Q: A tyrosine on a helix of the target, an amidohydrolase from Actinomycetota, sits amid the side chains of an 84-residue minibinder.

The target sequence is: MVRGRRGWAHRPRTTSTGAHRSARIDRVTSAGAARVACVIEPPTDDADVPRYWRGLGLPGLVDVHVHFLPERVQEKVWAYFDQAPDHYGAPWPITYRGSVAERLATLQALGVRAFSTLPYPHKPGMAAWLNEWSAAFARTDPRVLPSATFFPEPEAARYVEQALHAGARVFKVHVQVGSFDPRDPLLDDVWARLEGTGTPVVIHCGSGPLAGEHTGPAPMAGLLERHPRLQLVIAHLGMPEYAAFLDLAERHERVHLDTTMLATDLAERLMPFDRALLPRLAGLRDKVLLGSDFPAIPHSYAHQLAVLHRLDLGEDWLRAVLWGNGARLFDLPGRGAGGPAVGAGGEAARRGGPPGP

The starting binder is: MSPQEQYVEFITEQQIHRFQLFVAEEDKERMREALRKVARRLYKQYPNADDEQIRIRLAMYVYEVLVFADSAGDSPLPIIEDHA

In silico complex, binder last:
Amino acid sequence: MVRGRRGWAHRPRTTSTGAHRSARIDRVTSAGAARVACVIEPPTDDADVPRYWRGLGLPGLVDVHVHFLPERVQEKVWAYFDQAPDHYGAPWPITYRGSVAERLATLQALGVRAFSTLPYPHKPGMAAWLNEWSAAFARTDPRVLPSATFFPEPEAARYVEQALHAGARVFKVHVQVGSFDPRDPLLDDVWARLEGTGTPVVIHCGSGPLAGEHTGPAPMAGLLERHPRLQLVIAHLGMPEYAAFLDLAERHERVHLDTTMLATDLAERLMPFDRALLPRLAGLRDKVLLGSDFPAIPHSYAHQLAVLHRLDLGEDWLRAVLWGNGARLFDLPGRGAGGPAVGAGGEAARRGGPPGP
Amino acid sequence: MSPQEQYVEFITEQQIHRFQLFVAEEDKERMREALRKVARRLYKQYPNADDEQIRIRLAMYVYEVLVFADSAGDSPLPIIEDHA
């Protein structure tokens, strides 16, 4: 297996067919160390996804950005899309419309070994109820990362502590839909607690599709000044403010980004990723996590992996993003593939005052 | 009216059609006006976007609001009015 960082012209793909992969000695780390082209073909459809990650030497996928909702909510979401006539030319078709059991089976067939449920509220009084539902759902399937949320309200510190005690492994909030300032003083104790435990927060804080009063990088920079060790996952690479959210991830050791919608056909039409940023995305290898927004996406799961593959950032980058980083972040069994190992529990790593980017 | 405002009317009506299970008849004009304001804000936020790109952004926004308003049994109308 050749190791590489980027797949560009230094090593033509056609000179090293799959037949030479068995040697492993034909790779020159000192001369070509900056980049080795990925020789695995991208997946063509969902049935091909397991071939893809097996070809990378991975045990499966970790997906930080999956939504499961209470059944009555999910049924209403489907009814909304059923009312929409398909005359937009490029509508938002929901690719994975099956029952809970069918969607869980789809994730199993894809090889997603761990995934989130990511509830999030839009008003006071919702979060505790959503947290109870999400915890109960996580007990039904061991692949589910127990997920929780919060809202700026007096009860937040109490029910966040309860969610942590119940085993919450990831939190989610959405700045625009929740219409809140992430710097709201009602959240100071919540952020301090999550900083102290190192529990990841997936946060939709970019200004797409609609900017809000508190969206964008500035409120997040202010939050991180007060909580510099906070473990964040910036949803959608901070779409559309990509460069500014890459700045935050470069400056703050524990700030990550997820790939949800990144470079997909729809996202490239609306909020395209500036390819001049690819070197910075490559440099952030250990801070990027696979996210999908499954199930309510207008494309196949395979499409999202194929577009990441076509960014041409190399096999080591793909191993880290598709498995290693998530396995490390969530302390999963077998997490050694594709990323640096962290100690059991990970408590010491969460305390560090890391150097800047 | 301007071509942009004609298109705002067109995409607003598409979203009102999608809302017909979630919005009482007496609230449809309020929802229509709120969505017009959101669509105009999208044109302002994305001055280089074409009309189809604005339509798709409006649809994405509406989807996100509907999911979360309905989780609490709430009407989406006050949320969209607040954002407008």
């Amino acid at each position: 297996m050749v190791r590489g960082r980027r797949g560009w012209a230094h090593r033509p793909r056609t000179t090293s067919t799959g037949a030479h992969r068995s040697a492993r000695i034909d790779r020159v780390t000192s001369a070509g160390a900056a980049r080795v082209a990925c020789v695995i073909e991208p997946p063509t459809d969902d049935a091909d996804v397991p071939r893809y990650w097996r070809g990378l030497g991975l045990p499966g996928l970790v997906d930080v950005h999956v939504h499961f909702l209470p059944e009555r909510v999910q049924e209403k979401v489907w009814a909304y899309f059923d009312q929409a006539p398909d005359h937009y030319g490029a509508p938002w078709p929901i690719t994975y419309r099956g029952s809970v059991a069918e969607r869980l089976a789809t994730l199993q067939a894809l090889g997603v070994r761990a995934f989130s449920t990511l509830p999030y509220p839009h008003k006071p009084g919702m979060a505790a109820w959503l947290n109870e539902w999400s915890a109960a759902f996580a007990r039904t399937d061991p692949r589910v990362l127990p997920s929780a949320t919060f809202f700026p309200e007096p009860e937040a510190a109490r029910y966040v502590e309860q969610a942590l005690h119940a085993g919450a492994r990831v939190f989610k909030v959405h700045v625009q839909v929740g219409s809140f300032d992430p710097r709201d003083p009602l959240l100071d104790d919540v952020w301090a607690r999550l900083e102290g435990t190192g529990t990841p927060v997936v946060i939709h804080c970019g200004s797409g599709p609609l900017a809000g009063e508190h969206t964008g990088p500035a409120p997040m920079a202010g939050l991180l000044e007060r909580h510099p060790r906070l473990q964040l996952v910036i949803a959608h690479l901070g779409m559309p403010e990509y460069a500014a959210f890459l700045d935050l991830a470069e400056r703050h050791e524990r700030v990550h980004l997820d790939t949800t919608m990144l470079a997909t056909d729809l996202a490239e039409r609306l909020m395209p990723f500036d390819r001049a940023l690819l070197p910075r995305l490559a440099g952030l290898r250990d801070k990027v996590l696979l996210g999908s927004d499954f199930p309510a996406i207008p494309h196949s799961y395979a499409h999202q992996l194929a577009v990441l593959h076509r960014l041409d950032l190399g096999e080591d980058w793909l191993r880290a993003v598709l498995w290693g980083n998530g396995a490390r972040l969530f302390d999963l069994p077998g997490r050694g593939a594709g990323g640096p190992a962290v100690g059991a529990g990970g408590e010491a790593a969460r305390r560090g005052g890391p150097p800047g980017p | 009216m301007s071509p942009q405002e004609q298109y705002v009317e067109f995409i607003t009506e598409q979203q009102i059609h999608r809302f017909q299970l979630f919005v009482a008849e007496e609230d449809k004009e309020r929802m229509r006006e709120a969505l017009r304001k959101v669509a105009r804000r999208l044109y302002k936020q994305y001055p280089n976007a074409d009309d189809e790109q604005i339509r798709i952004r409006l649809a994405m926004y509406v989807y996100e609001v509907l999911v979360f308003a309905d989780s609490a049994g709430d009407s989406p109308l006050p949320i969209i009015e607040d954002h407008a």

How do they meet?

A: Nothing here is measured in a lab: structures and outcomes alike are computed. That tyrosine, target Tyr80, meets the binder's first and third helices, while the second helix rests against target Leu210. Each candidate makes replacements in the parent sequence, the best binder so far.

Q: What does p.Gln45Trp do in the second helix?

A: It is predicted to be damaging and is dropped. Glutamine hydrogen-bonds to the backbone of target Ser207 and Ala211 and lies against Leu210. Tryptophan only touches Ala211, suggesting that bulk cannot replace those polar links.

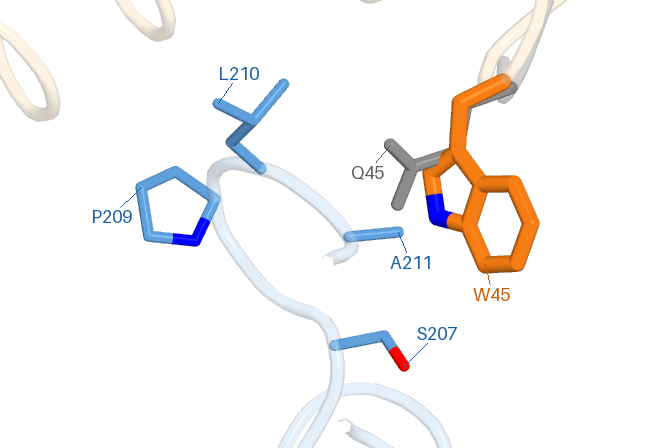
The site of p.Gln45Trp, with the old side chain gray, the new one orange, and target Ser207, Leu210 and Ala211 blue. Each close-up shows one of several predicted models, with close polar atoms joined by dashes; the description keeps to bonds found in a majority of the models.

Q: And p.Gln14Glu, in the first helix?

A: This candidate is far more likely to bind, by the model, and becomes the parent sequence. Glutamate keeps the contact with target Tyr88 and adds a hydrogen bond through its own backbone. Binder Phe10 also engages target His87 and Tyr88, although binder Arg18 loses a bond to target Tyr80. The helix may simply sit better, since no new salt bridge appears.

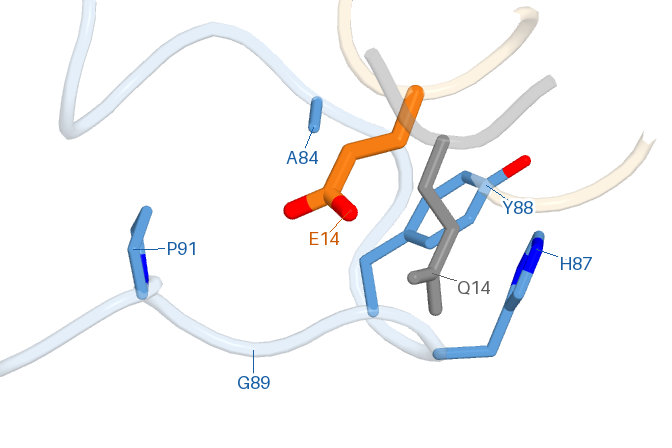
The replacement p.Gln14Glu near target His87, Tyr88 and Gly89.

Q: How does p.Arg57Val fare in the third helix?

A: It is predicted to be neutral, so the parent sequence stays. Valine gives up arginine's hydrogen bond to the backbone of target Leu270, but still touches that residue and adds Pro209. Nonpolar contact may offset the lost bond.

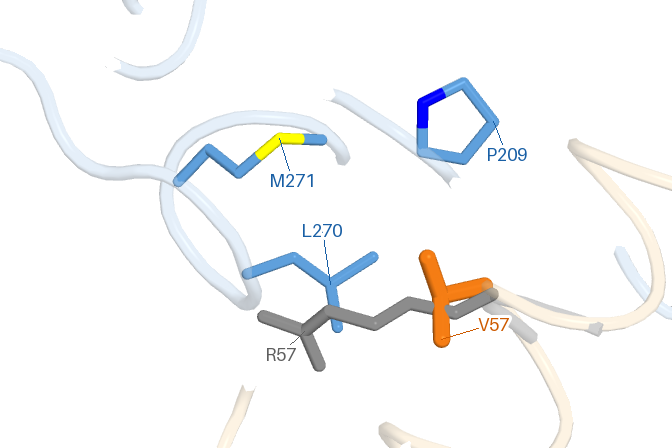
Target Pro209, Leu270 and Met271 around p.Arg57Val.

Q: What about p.Phe68Tyr, further along that helix?

A: It is predicted to be tolerated, without gain, and is not kept. Either ring lies against target Tyr120 and Val177, and the new hydroxyl's hydrogen bond to Tyr120 brings no evident benefit.

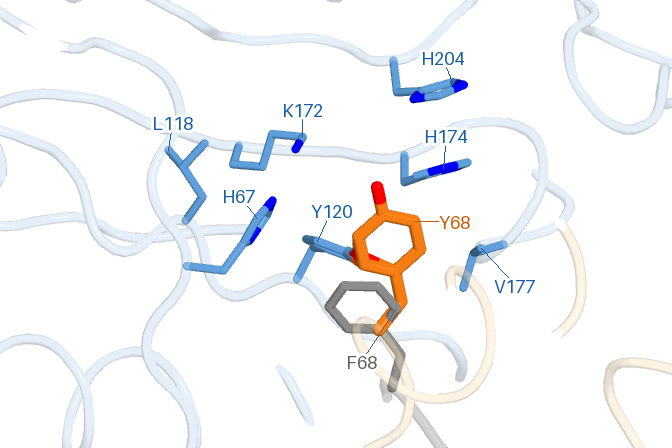
A view of p.Phe68Tyr with target Tyr120, His174 and Val177.

Q: And p.Phe68Ser at the same position?

A: Serine is predicted to be advantageous and is carried forward. It leaves target Val177, stays against Tyr120 and hydrogen-bonds to His122. Binder Glu64 and Val67 now reach target Tyr120, while binder Ala72 and Asp74 lose contacts. A small polar side chain may let the helix settle closer than either ring allows.

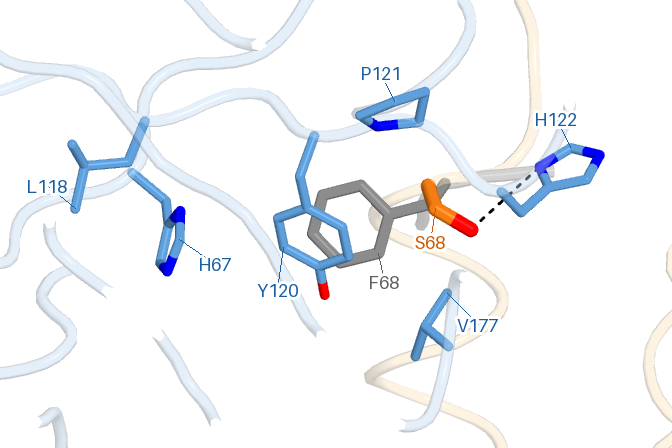
The replacement p.Phe68Ser beside target Tyr120, His122 and Val177.

Q: What follows from p.Arg18Met, in the first helix?

A: The predicted effect is neutral, and arginine stays. Methionine preserves the packing against target Tyr80, Ala84 and Pro91 but loses hydrogen bonds to the target backbone. New contacts, from binder Gln20 to target Gln83 and binder Arg55 to target Pro91, may compensate.

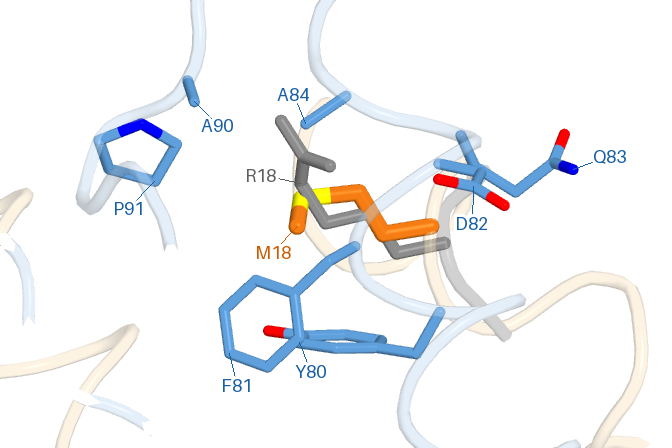
Target Tyr80, Gln83, Ala84 and Pro91 around p.Arg18Met.

Q: Suppose p.Glu13Ile in that helix comes with p.Leu21Phe in the following loop?

A: Together they are predicted to be tolerated, but no better, and neither is kept. Position 13 only grazes target Tyr88 with either side chain, and phenylalanine leans on target Gln83 as leucine does. Their separate effects are unknown.

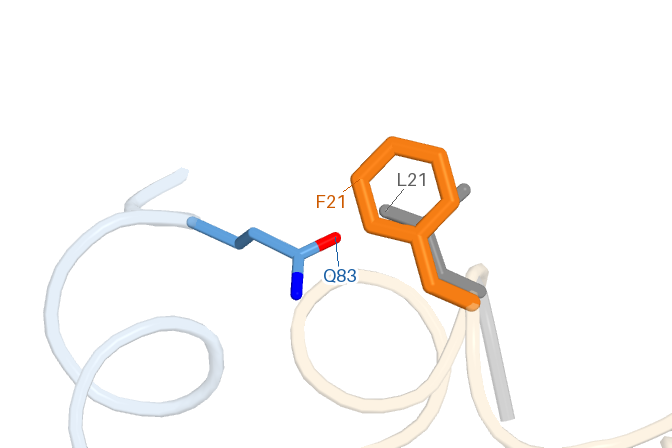
The replacement p.Leu21Phe beside target Gln83.

Q: What of p.Phe22His, in the same loop?

A: Binding is about as likely as before, by the model, so phenylalanine remains. Histidine keeps the contact with target Lys76, hydrogen-bonds to its backbone and touches Tyr80. The contacts do not explain why these additions bring no gain.

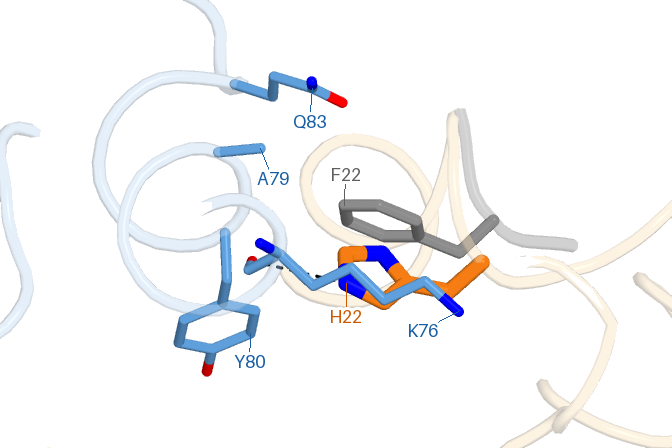
A view of p.Phe22His with target Lys76 and Tyr80.

Q: How about p.Phe19Leu in the first helix with p.Asp82Lys in the fourth?

A: The pair is predicted to be beneficial, and both enter the parent sequence. Leucine nestles against target Tyr80, which phenylalanine hardly reaches. Lysine rests against target Ser179, where aspartate makes a hydrogen bond. Binder Ser68 also shifts to bonding with the backbone of target Tyr120 and His122. Neither replacement can be credited alone.

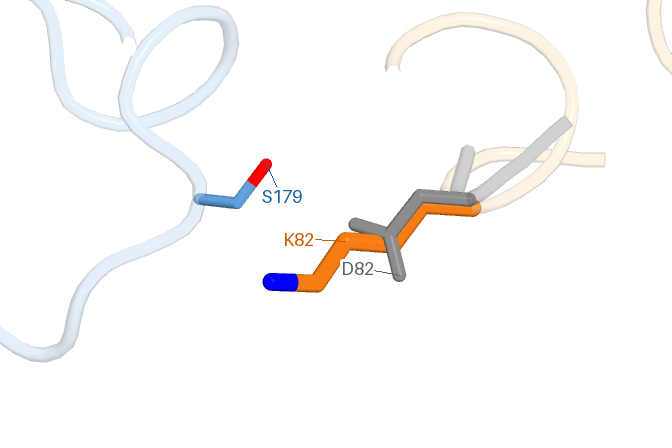
The replacement p.Asp82Lys next to target Ser179.

Q: What does p.Glu13Arg do in the first helix?

A: It is predicted to be severely deleterious and is discarded. Glutamate only brushes target Tyr88, yet with arginine the model cannot place the binder reliably, so there are no new contacts to read. Since isoleucine is tolerated in the earlier pair, the added positive charge may matter more than the lost negative one.

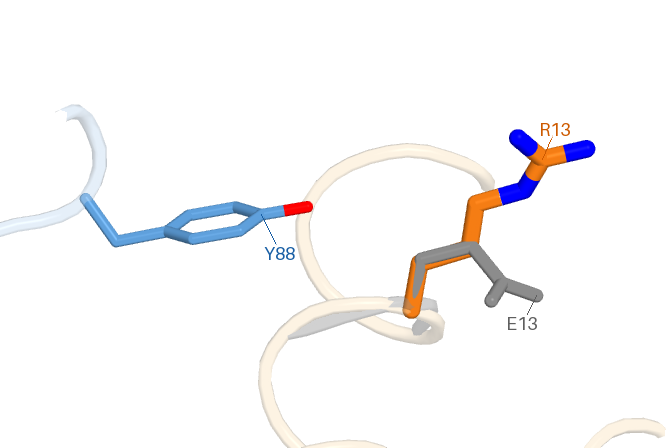
The p.Glu13Arg variant laid onto the parent sequence's pose, near target Tyr88.

Q: And p.Phe10Tyr, a turn away?

A: By the model, this candidate is far less likely to bind, and it is set aside. Phenylalanine lies against target His87 and Tyr88, with its backbone hydrogen-bonded to Tyr88. Tyrosine holds no stable contact with the target, perhaps because its hydroxyl is poorly accommodated there.

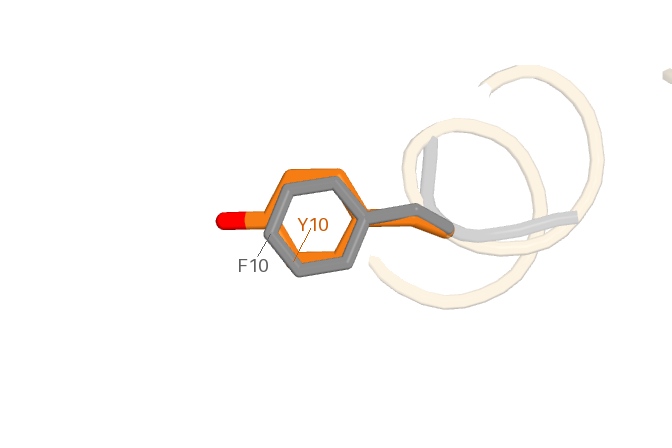
The site of p.Phe10Tyr, with the old binder laid onto the new pose.

Q: How does p.Phe22His behave in the current parent sequence?

A: Again it is predicted to be neutral and is not adopted. Both rings touch target Lys76 and Tyr80, and histidine adds its bond to the Lys76 backbone. Either ring seems to serve.

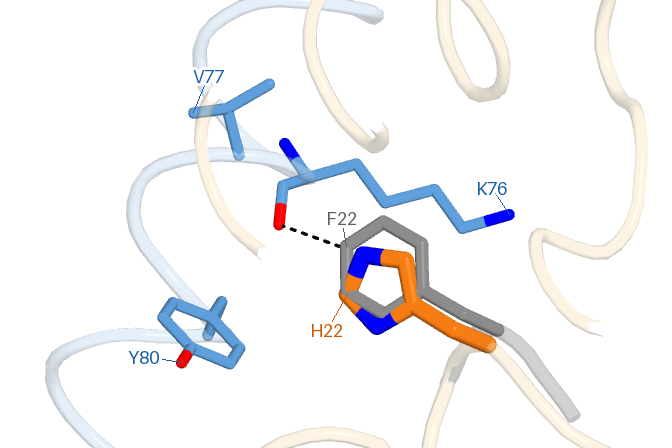
Target Lys76, Val77 and Tyr80 around p.Phe22His.

Q: What about p.Leu66Val, in the third helix?

A: Valine is predicted to be tolerated, though leucine stays. The shorter side chain loses steady contact with target Tyr80, and binder Glu64 leaves target Pro209. Other binder residues may cover that tyrosine well enough.

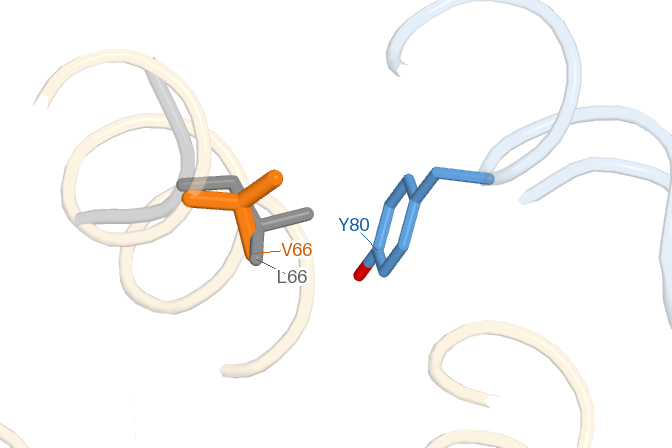
The replacement p.Leu66Val near target Tyr80.

Q: And p.Gln20His, in the loop after the first helix?

A: The prediction is neutral, leaving the parent sequence unchanged. Glutamine rests on target Gln83, whereas histidine scarcely meets it, so this contact probably contributes little.

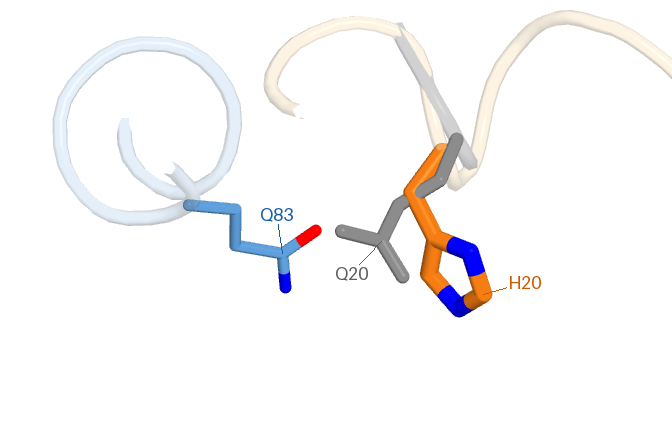
A view of p.Gln20His with target Gln83.

Q: What does p.Arg57Phe do in the third helix?

A: It leaves binding neither more nor less likely, by the model, and is not kept. The ring trades arginine's bond to the target Leu270 backbone for broader contact across Pro209, Leu270 and Met271. Binder Asp50 also gains a salt bridge to target Arg269. As with valine, the exchange appears even.

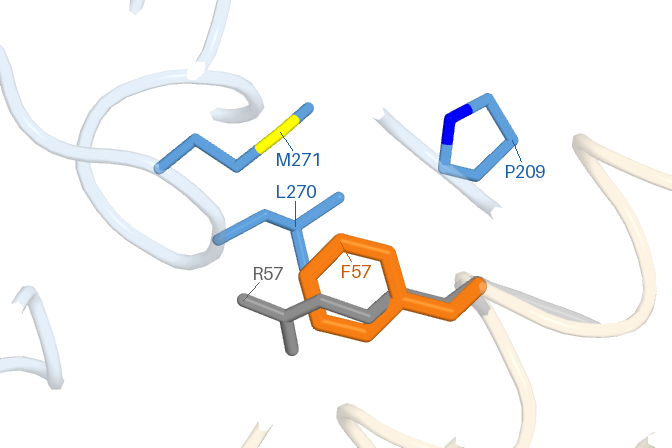
Target Pro209, Leu270 and Met271 around p.Arg57Phe.

Q: Which design ranks highest overall?

A: The one carrying p.Gln14Glu, p.Phe19Leu, p.Phe68Ser and p.Asp82Lys. It is far more likely to bind than the start, by the model, and its interface is predicted with confidence.

Its sequence is: MSPQEQYVEFITEEQIHRLQLFVAEEDKERMREALRKVARRLYKQYPNADDEQIRIRLAMYVYEVLVSADSAGDSPLPIIEKHA

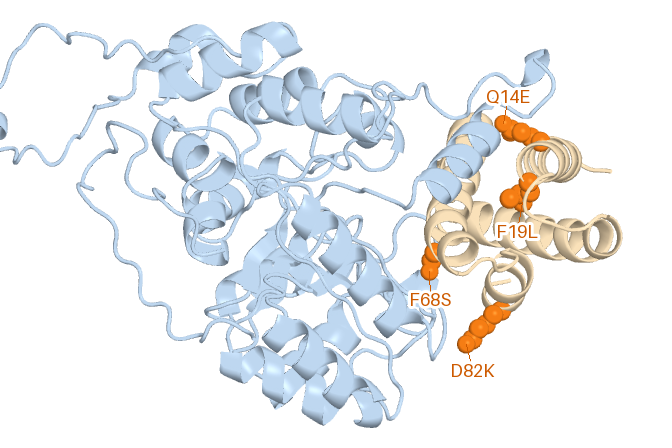
The whole final complex, with the target pale blue, the binder pale orange and side chains that differ from the start as orange spheres.

Q: What does this target want from a binder?

A: The predictions favor phenylalanine at binder position 10 and glutamate at 14, both against target Tyr88, and a small polar serine at 68 beside target Tyr120 and His122. They favor glutamine at 45 for bonding to the target's loop backbone and, as a pair, leucine at 19 on target Tyr80 with lysine at 82 by target Ser179. Binder Met60 and Tyr63 pack against target Trp92, though no candidate tests them. Binder positions 18, 20, 22, 57 and 66 accept the alternatives tried without gain. The predictions argue against tryptophan at 45 and, most strongly, arginine at 13 and tyrosine at 10.